Side-chain substitutions in a minibinder against bacterial acylphosphatase

The site on this bacterial acylphosphatase posed a mixed chemical problem: aromatic rings and prolines lay close to arginines, amides and exposed loop backbone. A binder had to cover the nonpolar surface while leaving the polar groups with partners or access to water.

Target sequence: MAVKRAHLWIEGRVQGVFYRAWTRQMATGLGLKGWVKNLPDGRVEAVFEGPEEKVQEAIKHCWQGPPAARVTDIDIQWEEPEGDYKGFEIRYY

Starting sequence of the 93-residue minibinder: SFYDMIVTARISFDENGEISDVKITDEKGVILNDSDELRNVVRNGDPLAAAKLRRLIAQHLGPPRAGGTYEFTVTMREIQKVLKEVEKELEAQ

Folding the sequences together gives this model.
Amino acid sequence: MAVKRAHLWIEGRVQGVFYRAWTRQMATGLGLKGWVKNLPDGRVEAVFEGPEEKVQEAIKHCWQGPPAARVTDIDIQWEEPEGDYKGFEIRYY
Amino acid sequence: SFYDMIVTARISFDENGEISDVKITDEKGVILNDSDELRNVVRNGDPLAAAKLRRLIAQHLGPPRAGGTYEFTVTMREIQKVLKEVEKELEAQ
């Protein structure tokens, strides 16, 4: 089992469409830990940590997002797992 | 699933009938939108969003009055339908 951490910056029509709420529901359903937040520049930033197959599935879902979203680009950085997330949360700051 | 999520919608109108606040919370009280996301979703003073939200309120509580605050439970599916309808009408302009 390989635990991975993916750090995403998501561009497009991704704020004001419940992207963060959708992301929490999706990630929780996959058993992933991490967080999602809105950035001041209009992007959404997310971290997924868990089994590699589930992290890759989450990334695939992020291209779709909730129905009102229109994702135009996702930057991904793979990072060393930190292992101290307790669940998946929405961050406001 | 995201669409089946039960949320509480709290919608406030000013005395002119314009939206002054919209808050969507999950069953644990976690706020699923923020003030900026709210404004993007319903666009402050946007007659299309206000009309759709009044219709949603009427379906659950009866016709809203100007200047009132309305609170009811809905599914995220219903919220997403409002967003999609607003987006579709803006694209037609």
């Amino acid at each position: 089992m390989a635990v991975k951490r993916a750090h995403l910056w998501i561009e497009g029509r991704v704020q004001g469409v419940f992207y963060r709420a959708w992301t929490r529901q999706m990630a929780t359903g996959l058993g992933l830990k991490g967080w999602v937040k809105n950035l001041p520049d209009g992007r959404v930033e997310a971290v997924f940590e868990g089994p590699e197959e589930k992290v890759q599935e989450a990334i695939k879902h992020c291209w779709q997002g909730p129905p009102a979203a229109r994702v135009t680009d996702i930057d991904i950085q793979w990072e060393e797992p930190e292992g101290d997330y307790k669940g998946f949360e929405i961050r406001y700051y | 699933s995201f669409y089946d999520m039960i949320v509480t919608a709290r919608i406030s109108f000013d005395e002119n009938g314009e939206i002054s606040d919209v808050k969507i919370t999950d069953e644990k009280g976690v706020i699923l939108n923020d003030s900026d996301e709210l404004r993007n979703v319903v666009r402050n003073g946007d007659p299309l969003a206000a009309a759709k939200l009044r219709r949603l309120i009427a379906q659950h509580l009866g016709p809203p009055r100007a200047g009132g605050t309305y609170e009811f439970t809905v599914t995220m599916r219903e919220i997403q339908k409002v967003l999609k309808e607003v987006e579709k009408e803006l694209e037609a302009q």

In the starting model, the binder gathered mostly hydrophobic side chains around target Phe18 and formed salt bridges to target Arg13, Arg20 and Arg24. Each variant was made from, and compared with, the best design so far, called the working design. All structures and binding effects came from computation rather than measurement.

1. L32R placed arginine in the binder's third strand, where Leu32 had rested against target Phe18 and Ala21. Computed binding went down sharply, and the substitution was discarded. The variant had no reliably placed complex, so its contacts could not be read. A long, charged side chain was probably difficult to accommodate against this nonpolar patch.

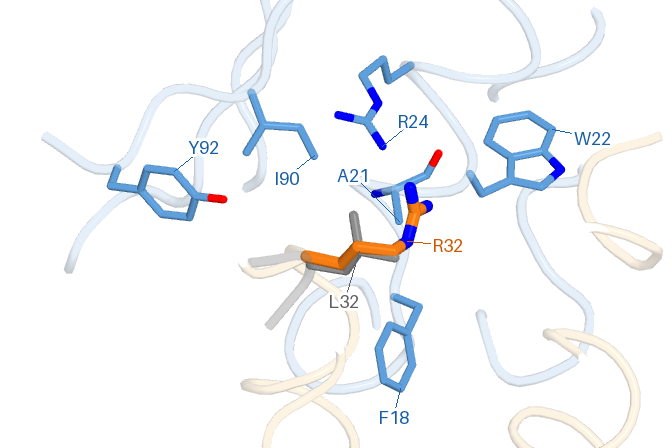
L32R laid onto the earlier design's pose near target Phe18, Ala21 and Arg24, with the old side chain gray, the new one orange and target residues blue. Dashes in these pictures mark polar contacts in a single prediction; the description keeps to bonds found in a majority of the models.

2. F2Q exchanged a ring for an amide at binder Phe2, a loop residue in contact with target Phe18, Ala21, Trp22 and Pro66. The substitution was predicted to weaken binding greatly, and Phe2 stayed. No dependable binding geometry emerged. Glutamine presumably could not replace the broad hydrophobic face that phenylalanine offered to the target's rings.

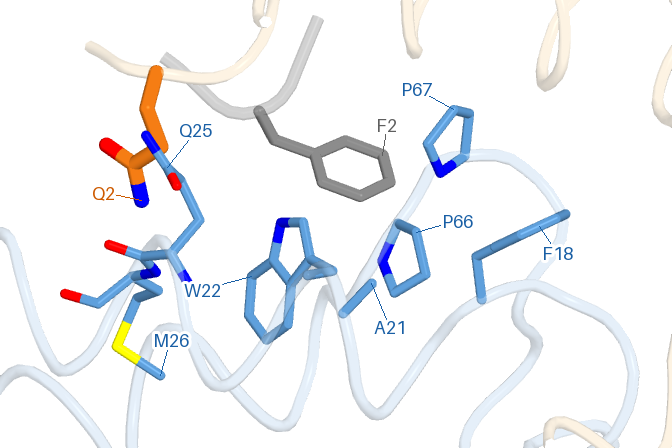
F2Q superimposed on the earlier design's pose, with target Phe18, Ala21, Trp22 and Pro66.

3. V41T introduced a hydroxyl in the binder's first helix, where Val41 had no persistent contact with the target. The modelled interaction was essentially unchanged, so valine was retained. Thr41 formed a hydrogen bond to the backbone of target Gly16, which may only have repaid the cost of taking these groups out of water.

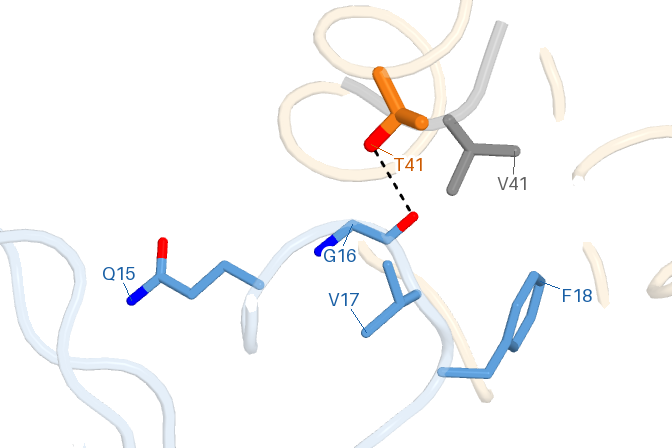
V41T beside target Gln15, Gly16, Val17 and Phe18.

4. N33M replaced binder Asn33, a third-strand residue lying against target Phe18. The modelled interaction became much stronger, and this variant became the working design. Met33 touched target Gly16 as well as Phe18, suggesting that a flexible, nonpolar chain covered this loop better than a short amide. Other contacts also shifted. Binder Ile31 settled against target Tyr92, the binder's Leu32 backbone hydrogen-bonded to target Arg20, and binder Glu37 bonded to target Asn38. The losses included the salt bridge from binder Asp34 to target Arg20.

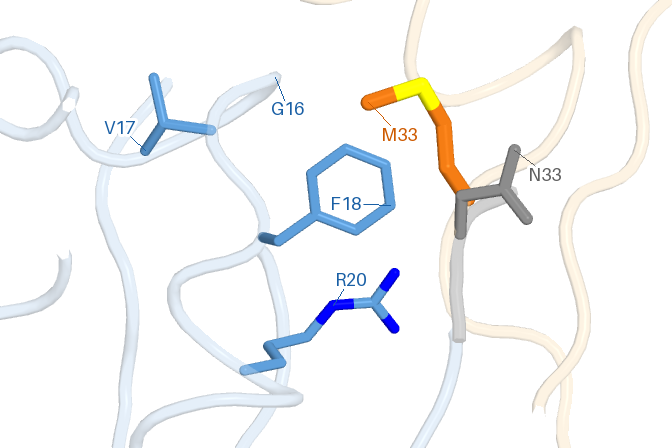
N33M with target Gly16, Val17, Phe18 and Arg20.

5. I31L moved the side-chain branch of binder Ile31, a loop residue that met target Tyr92 through both packing and a backbone hydrogen bond. Computed binding held about level, and isoleucine was kept. Leu31 preserved both interactions, consistent with a backbone bond and a surface contact that either isomer could supply.

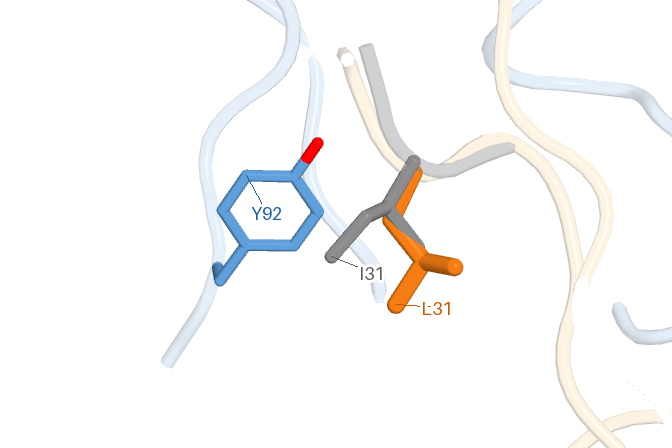
I31L next to target Tyr92.

6. L32R was made in the design carrying Met33, where binder Leu32 contacted target Phe18 and Ala21 and made a backbone hydrogen bond to target Arg20. The substitution was computed to be highly unfavorable and was dropped. Once more, the binder could not be positioned with confidence. Methionine next door evidently did not make this nonpolar setting hospitable to arginine.

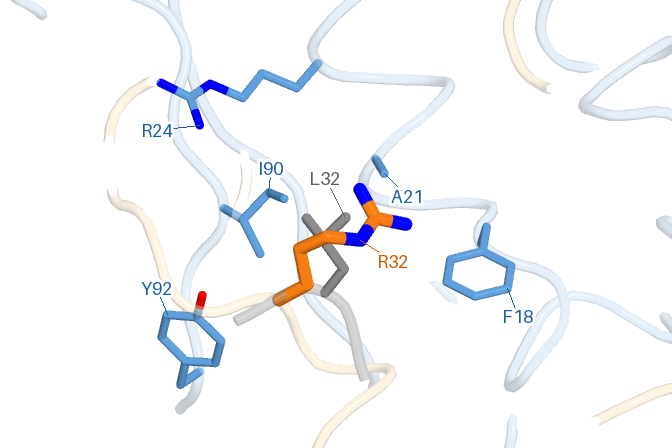
L32R among target Phe18, Ala21, Arg24, Ile90 and Tyr92.

7. M76Y put an aromatic ring in the binder's third helix, where Met76 adjoined target Phe18. Predicted binding weakened markedly, so Met76 remained. Tyr76 kept the Phe18 contact and reached target Pro67, but binder Met33 lost target Gly16 and Phe18, and binder Phe2 lost target Pro66. The rigid ring probably gained its contact by disturbing the surrounding packing.

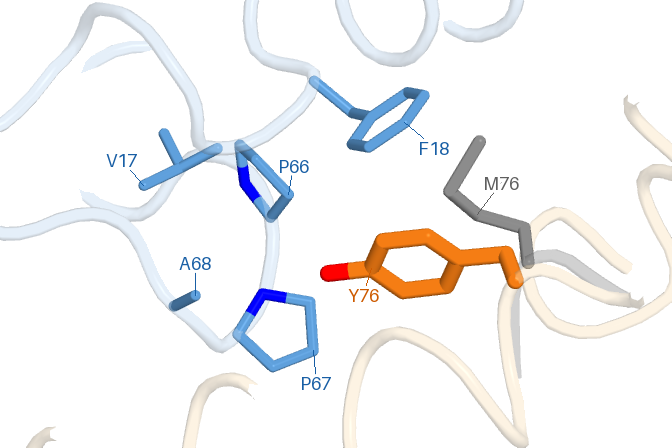
M76Y with target Val17, Phe18, Pro66 and Pro67.

8. D36Q removed the charge from binder Asp36, which leaned on target Tyr93 from the first helix. There was no appreciable change in computed binding, and the working design stood. Gln36 made no lasting target contact, and binder Phe2 lost its contact with target Phe18. The packing against Tyr93 from this position appeared to contribute little.

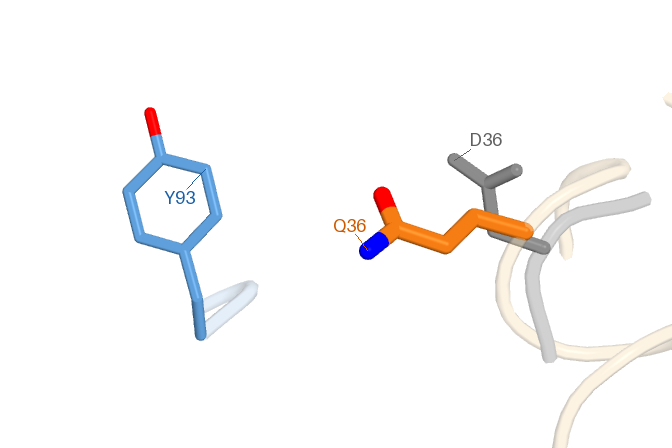
D36Q near target Tyr93.

9. M5H altered binder Met5, a loop residue that only grazed target Ala21, Arg24 and Gln25. The modelled interaction got much weaker, and the variant was set aside. His5 brushed Gln25 alone. Binder Phe2 lost target Phe18 and Pro66, and binder Asn40 lost a hydrogen bond to target Gln15. The light direct contacts did not explain so large an effect, although methionine may have helped position the segment carrying Phe2.

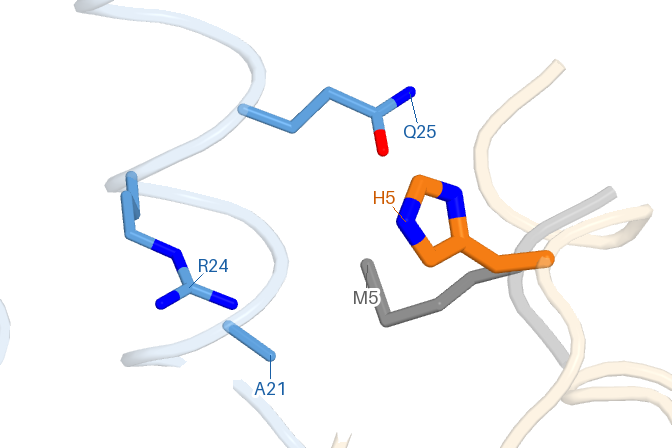
M5H alongside target Ala21, Arg24 and Gln25.

10. V30E added a carboxylate at binder Val30, a loop residue in marginal contact with target Arg24, Ile90 and Tyr92. The substitution was computed to be roughly neutral and was not adopted. Glu30 hydrogen-bonded to Tyr92, while binder Phe2 and Met33 each gave up some packing. The gain and losses may have cancelled.

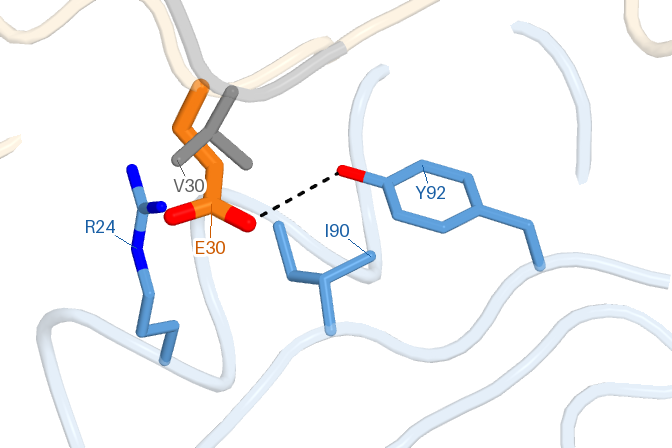
V30E with target Arg24, Ile90 and Tyr92.

11. L32V shortened binder Leu32, whose side chain met target Phe18 and Ala21 and whose backbone bonded to target Arg20. Computed binding went up, and Val32 joined Met33 in the working design. Valine kept both nonpolar contacts, although the backbone bond disappeared, as did the contact between binder Leu83 and target Val17. The contacts therefore did not explain the gain. Valine's preference for strands may have helped while preserving the hydrophobic character that arginine lacked.

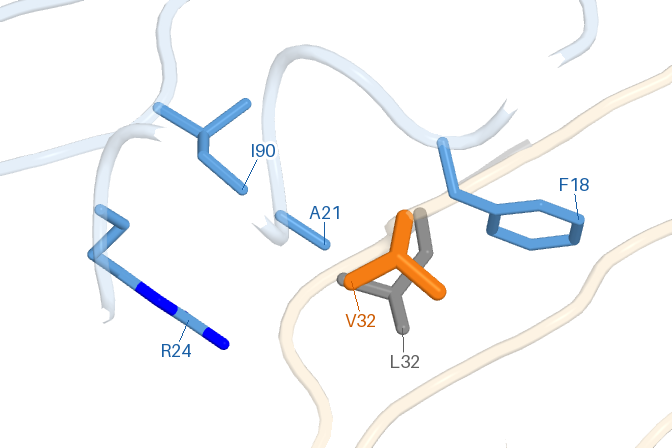
L32V facing target Phe18, Ala21, Arg24 and Ile90.

12. F2L substituted an aliphatic side chain for the binder ring that contacted target Phe18, Ala21, Trp22 and Pro66. A large loss of binding was predicted, and phenylalanine was retained. Leu2 touched target Ala21, Trp22 and Gln25 but no longer Phe18 or Pro66. Together with F2Q, this suggested that the position needed the reach and flat shape of the ring as well as its hydrophobicity.

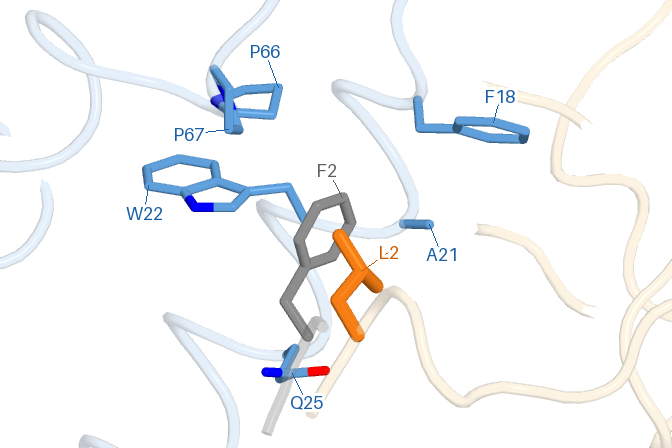
F2L among target Phe18, Ala21, Trp22, Gln25 and Pro66.

13. E91M replaced binder Glu91, which formed a salt bridge from the third helix to target Arg70. Computed binding fell steeply, so the glutamate stayed. Met91 found no consistent partner on the target. The likely cost was the loss of a charge pair with no nonpolar packing in return.

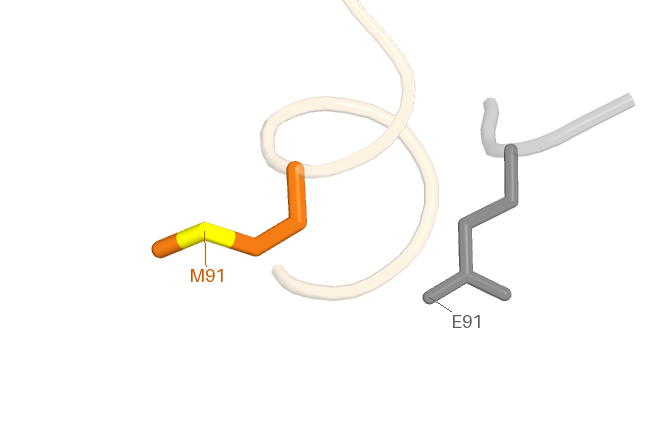
E91M with the old binder laid onto the new pose and no target residue close enough to be drawn.

14. E87D shortened binder Glu87, a third-helix residue paired with target Arg13 and Arg70. Predicted binding was about the same, and Glu87 was kept. Asp87 bridged only to Arg13, and binder Asp46 lost its own salt bridge to that arginine. Retaining negative charge in this area may have mattered more than the exact pairing.

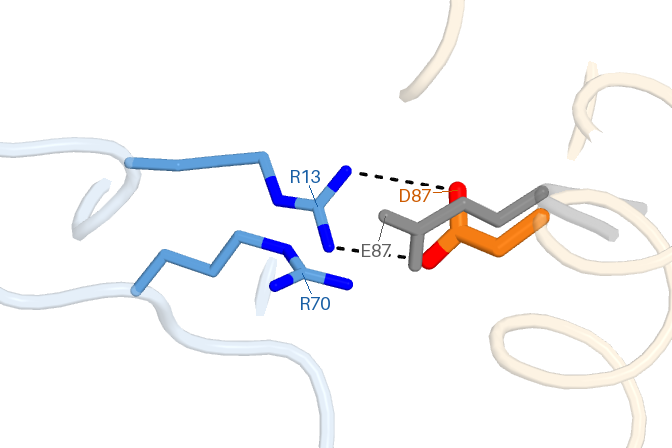
E87D with target Arg13 and Arg70.

15. E37L placed leucine in the binder's first helix, where Glu37 formed a salt bridge with target Arg20 and hydrogen bonds to target Asn38 and the Gly16 backbone. This was computed to be strongly unfavorable and was not carried forward. Leu37 only skimmed the target, and binder Asn40 lost contacts with target Gln15, Leu39 and Pro40. The carboxylate probably anchored a wider polar network that a hydrocarbon could not support.

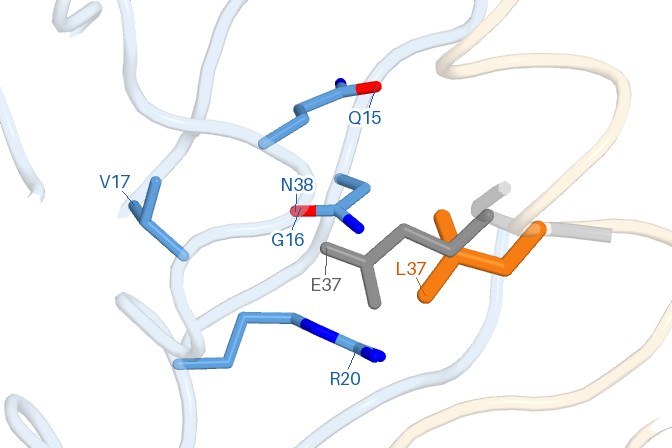
E37L beside target Gln15, Gly16, Arg20 and Asn38.

16. N40G removed the side chain of binder Asn40 in the first helix. On the target, this residue had hydrogen-bonded to Gln15, Tyr93 and the backbone of Leu39 and Pro40, while lying against Pro40 and Tyr93. The modelled interaction got weaker, and asparagine remained. Gly40 made no stable contact, binder Asn44 lost its bond to target Pro40, and binder Asp46 parted from target Arg13. The missing amide was the likely cause, perhaps compounded by glycine loosening the helix.

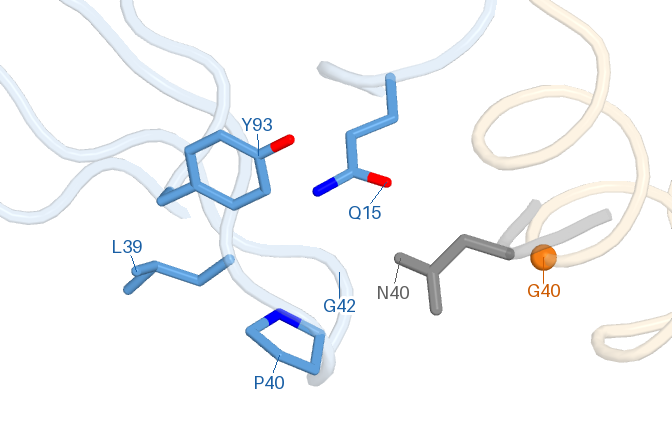
N40G near target Gln15, Leu39, Pro40 and Tyr93.

17. M33V put a short, branched side chain at binder Met33, which spanned target Gly16 and Phe18. The substitution was predicted to weaken binding severely, and methionine was kept. No trustworthy arrangement of the complex was obtained. Because even asparagine had contacted Phe18 in the starting design, hydrophobicity alone seemed insufficient. Valine may have lacked reach or branched too close to the backbone.

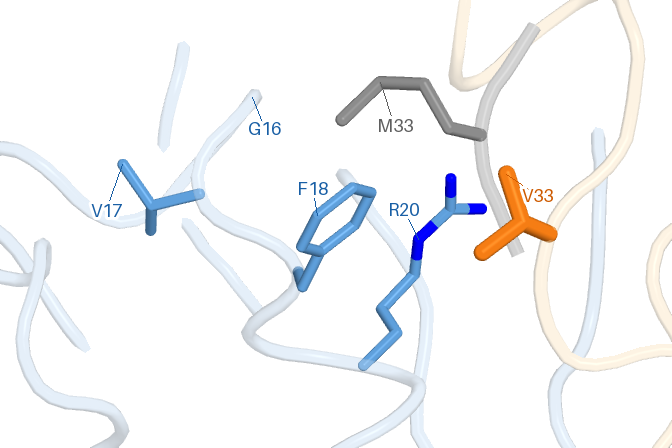
M33V with target Gly16, Val17, Phe18 and Arg20.

18. D36E lengthened binder Asp36, which in the current working design made only glancing contact with target Tyr93. Computed binding scarcely moved, and the substitution was not taken up. Glu36 lay more fully against Tyr93. As with D36Q, changing that contact had little predicted effect, which suggested a tolerant position.

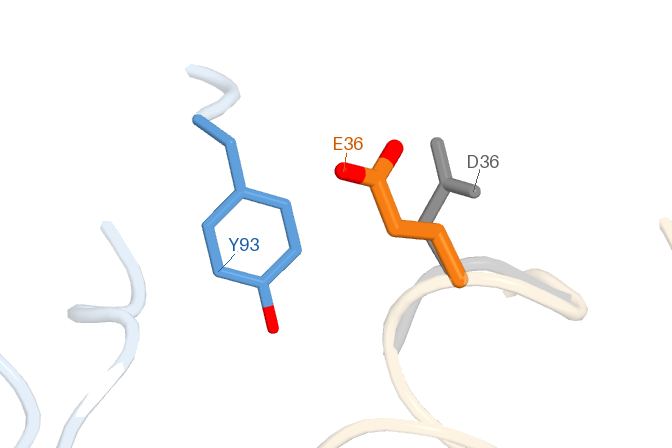
D36E next to target Tyr93.

19. I79F enlarged binder Ile79, a third-helix residue bordering target Phe18. The modelled interaction became far weaker, so isoleucine stayed. Phe79 still touched Phe18, and binder Glu37 gained packing against target Gly16, leaving the decline unexplained by the contacts. Crowding around the target ring or within the binder was one possibility.

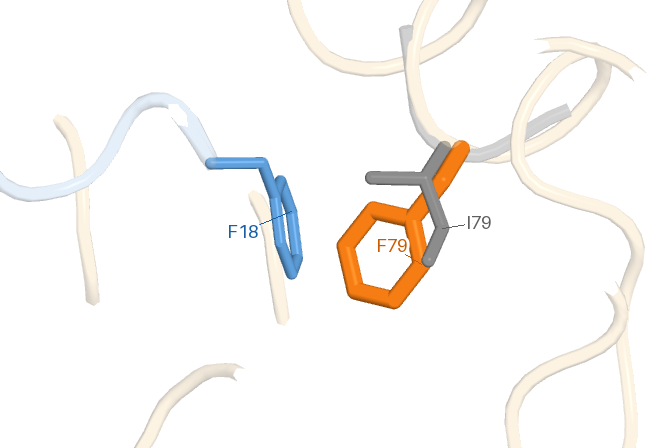
I79F beside target Phe18.

The best design overall carried N33M and L32V. It was predicted to bind much more strongly than the starting design, and its interface was modelled with confidence.

Final sequence: SFYDMIVTARISFDENGEISDVKITDEKGVIVMDSDELRNVVRNGDPLAAAKLRRLIAQHLGPPRAGGTYEFTVTMREIQKVLKEVEKELEAQ

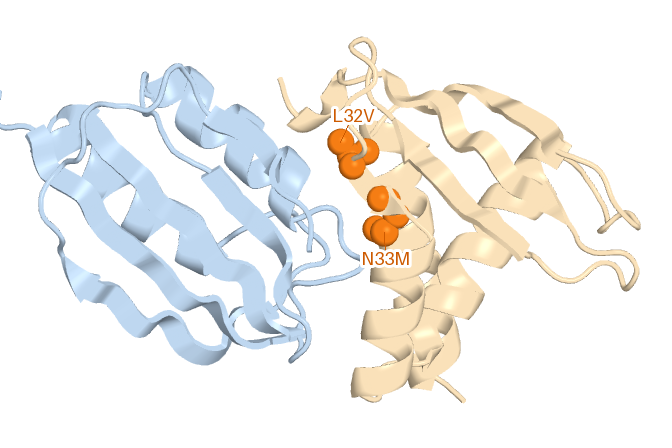
The whole final complex, with the target pale blue, the binder pale orange and the side chains that differ from the start shown as orange spheres.

The predictions favored a closely fitted nonpolar enclosure for target Phe18, formed by binder Phe2, Ile24, Val32, Met33, Met76, Ile79 and Leu83. Among the side chains tried, they preferred an aromatic ring at position 2, a compact hydrophobe at 32 and a long, unbranched one at 33. Methionine at 76 and isoleucine at 79 fared better than aromatic replacements, and methionine was favored over histidine at 5 despite its light contact.

Around that enclosure, the predictions favored a binder carboxylate at 37 for target Arg20, Asn38 and the Gly16 backbone, an amide at 40 for target Gln15, Tyr93 and nearby backbone, and an acid at 91 for target Arg70. Binder positions 30, 31, 36, 41 and 87 tolerated the substitutions tried, although added hydrogen bonds at 30 and 41 brought no computed benefit. The changes to avoid, by these predictions, were arginine at 32, valine at 33, loss of the ring at 2, aromatic bulk at 76 or 79, and removal of the polar groups at 37, 40 or 91.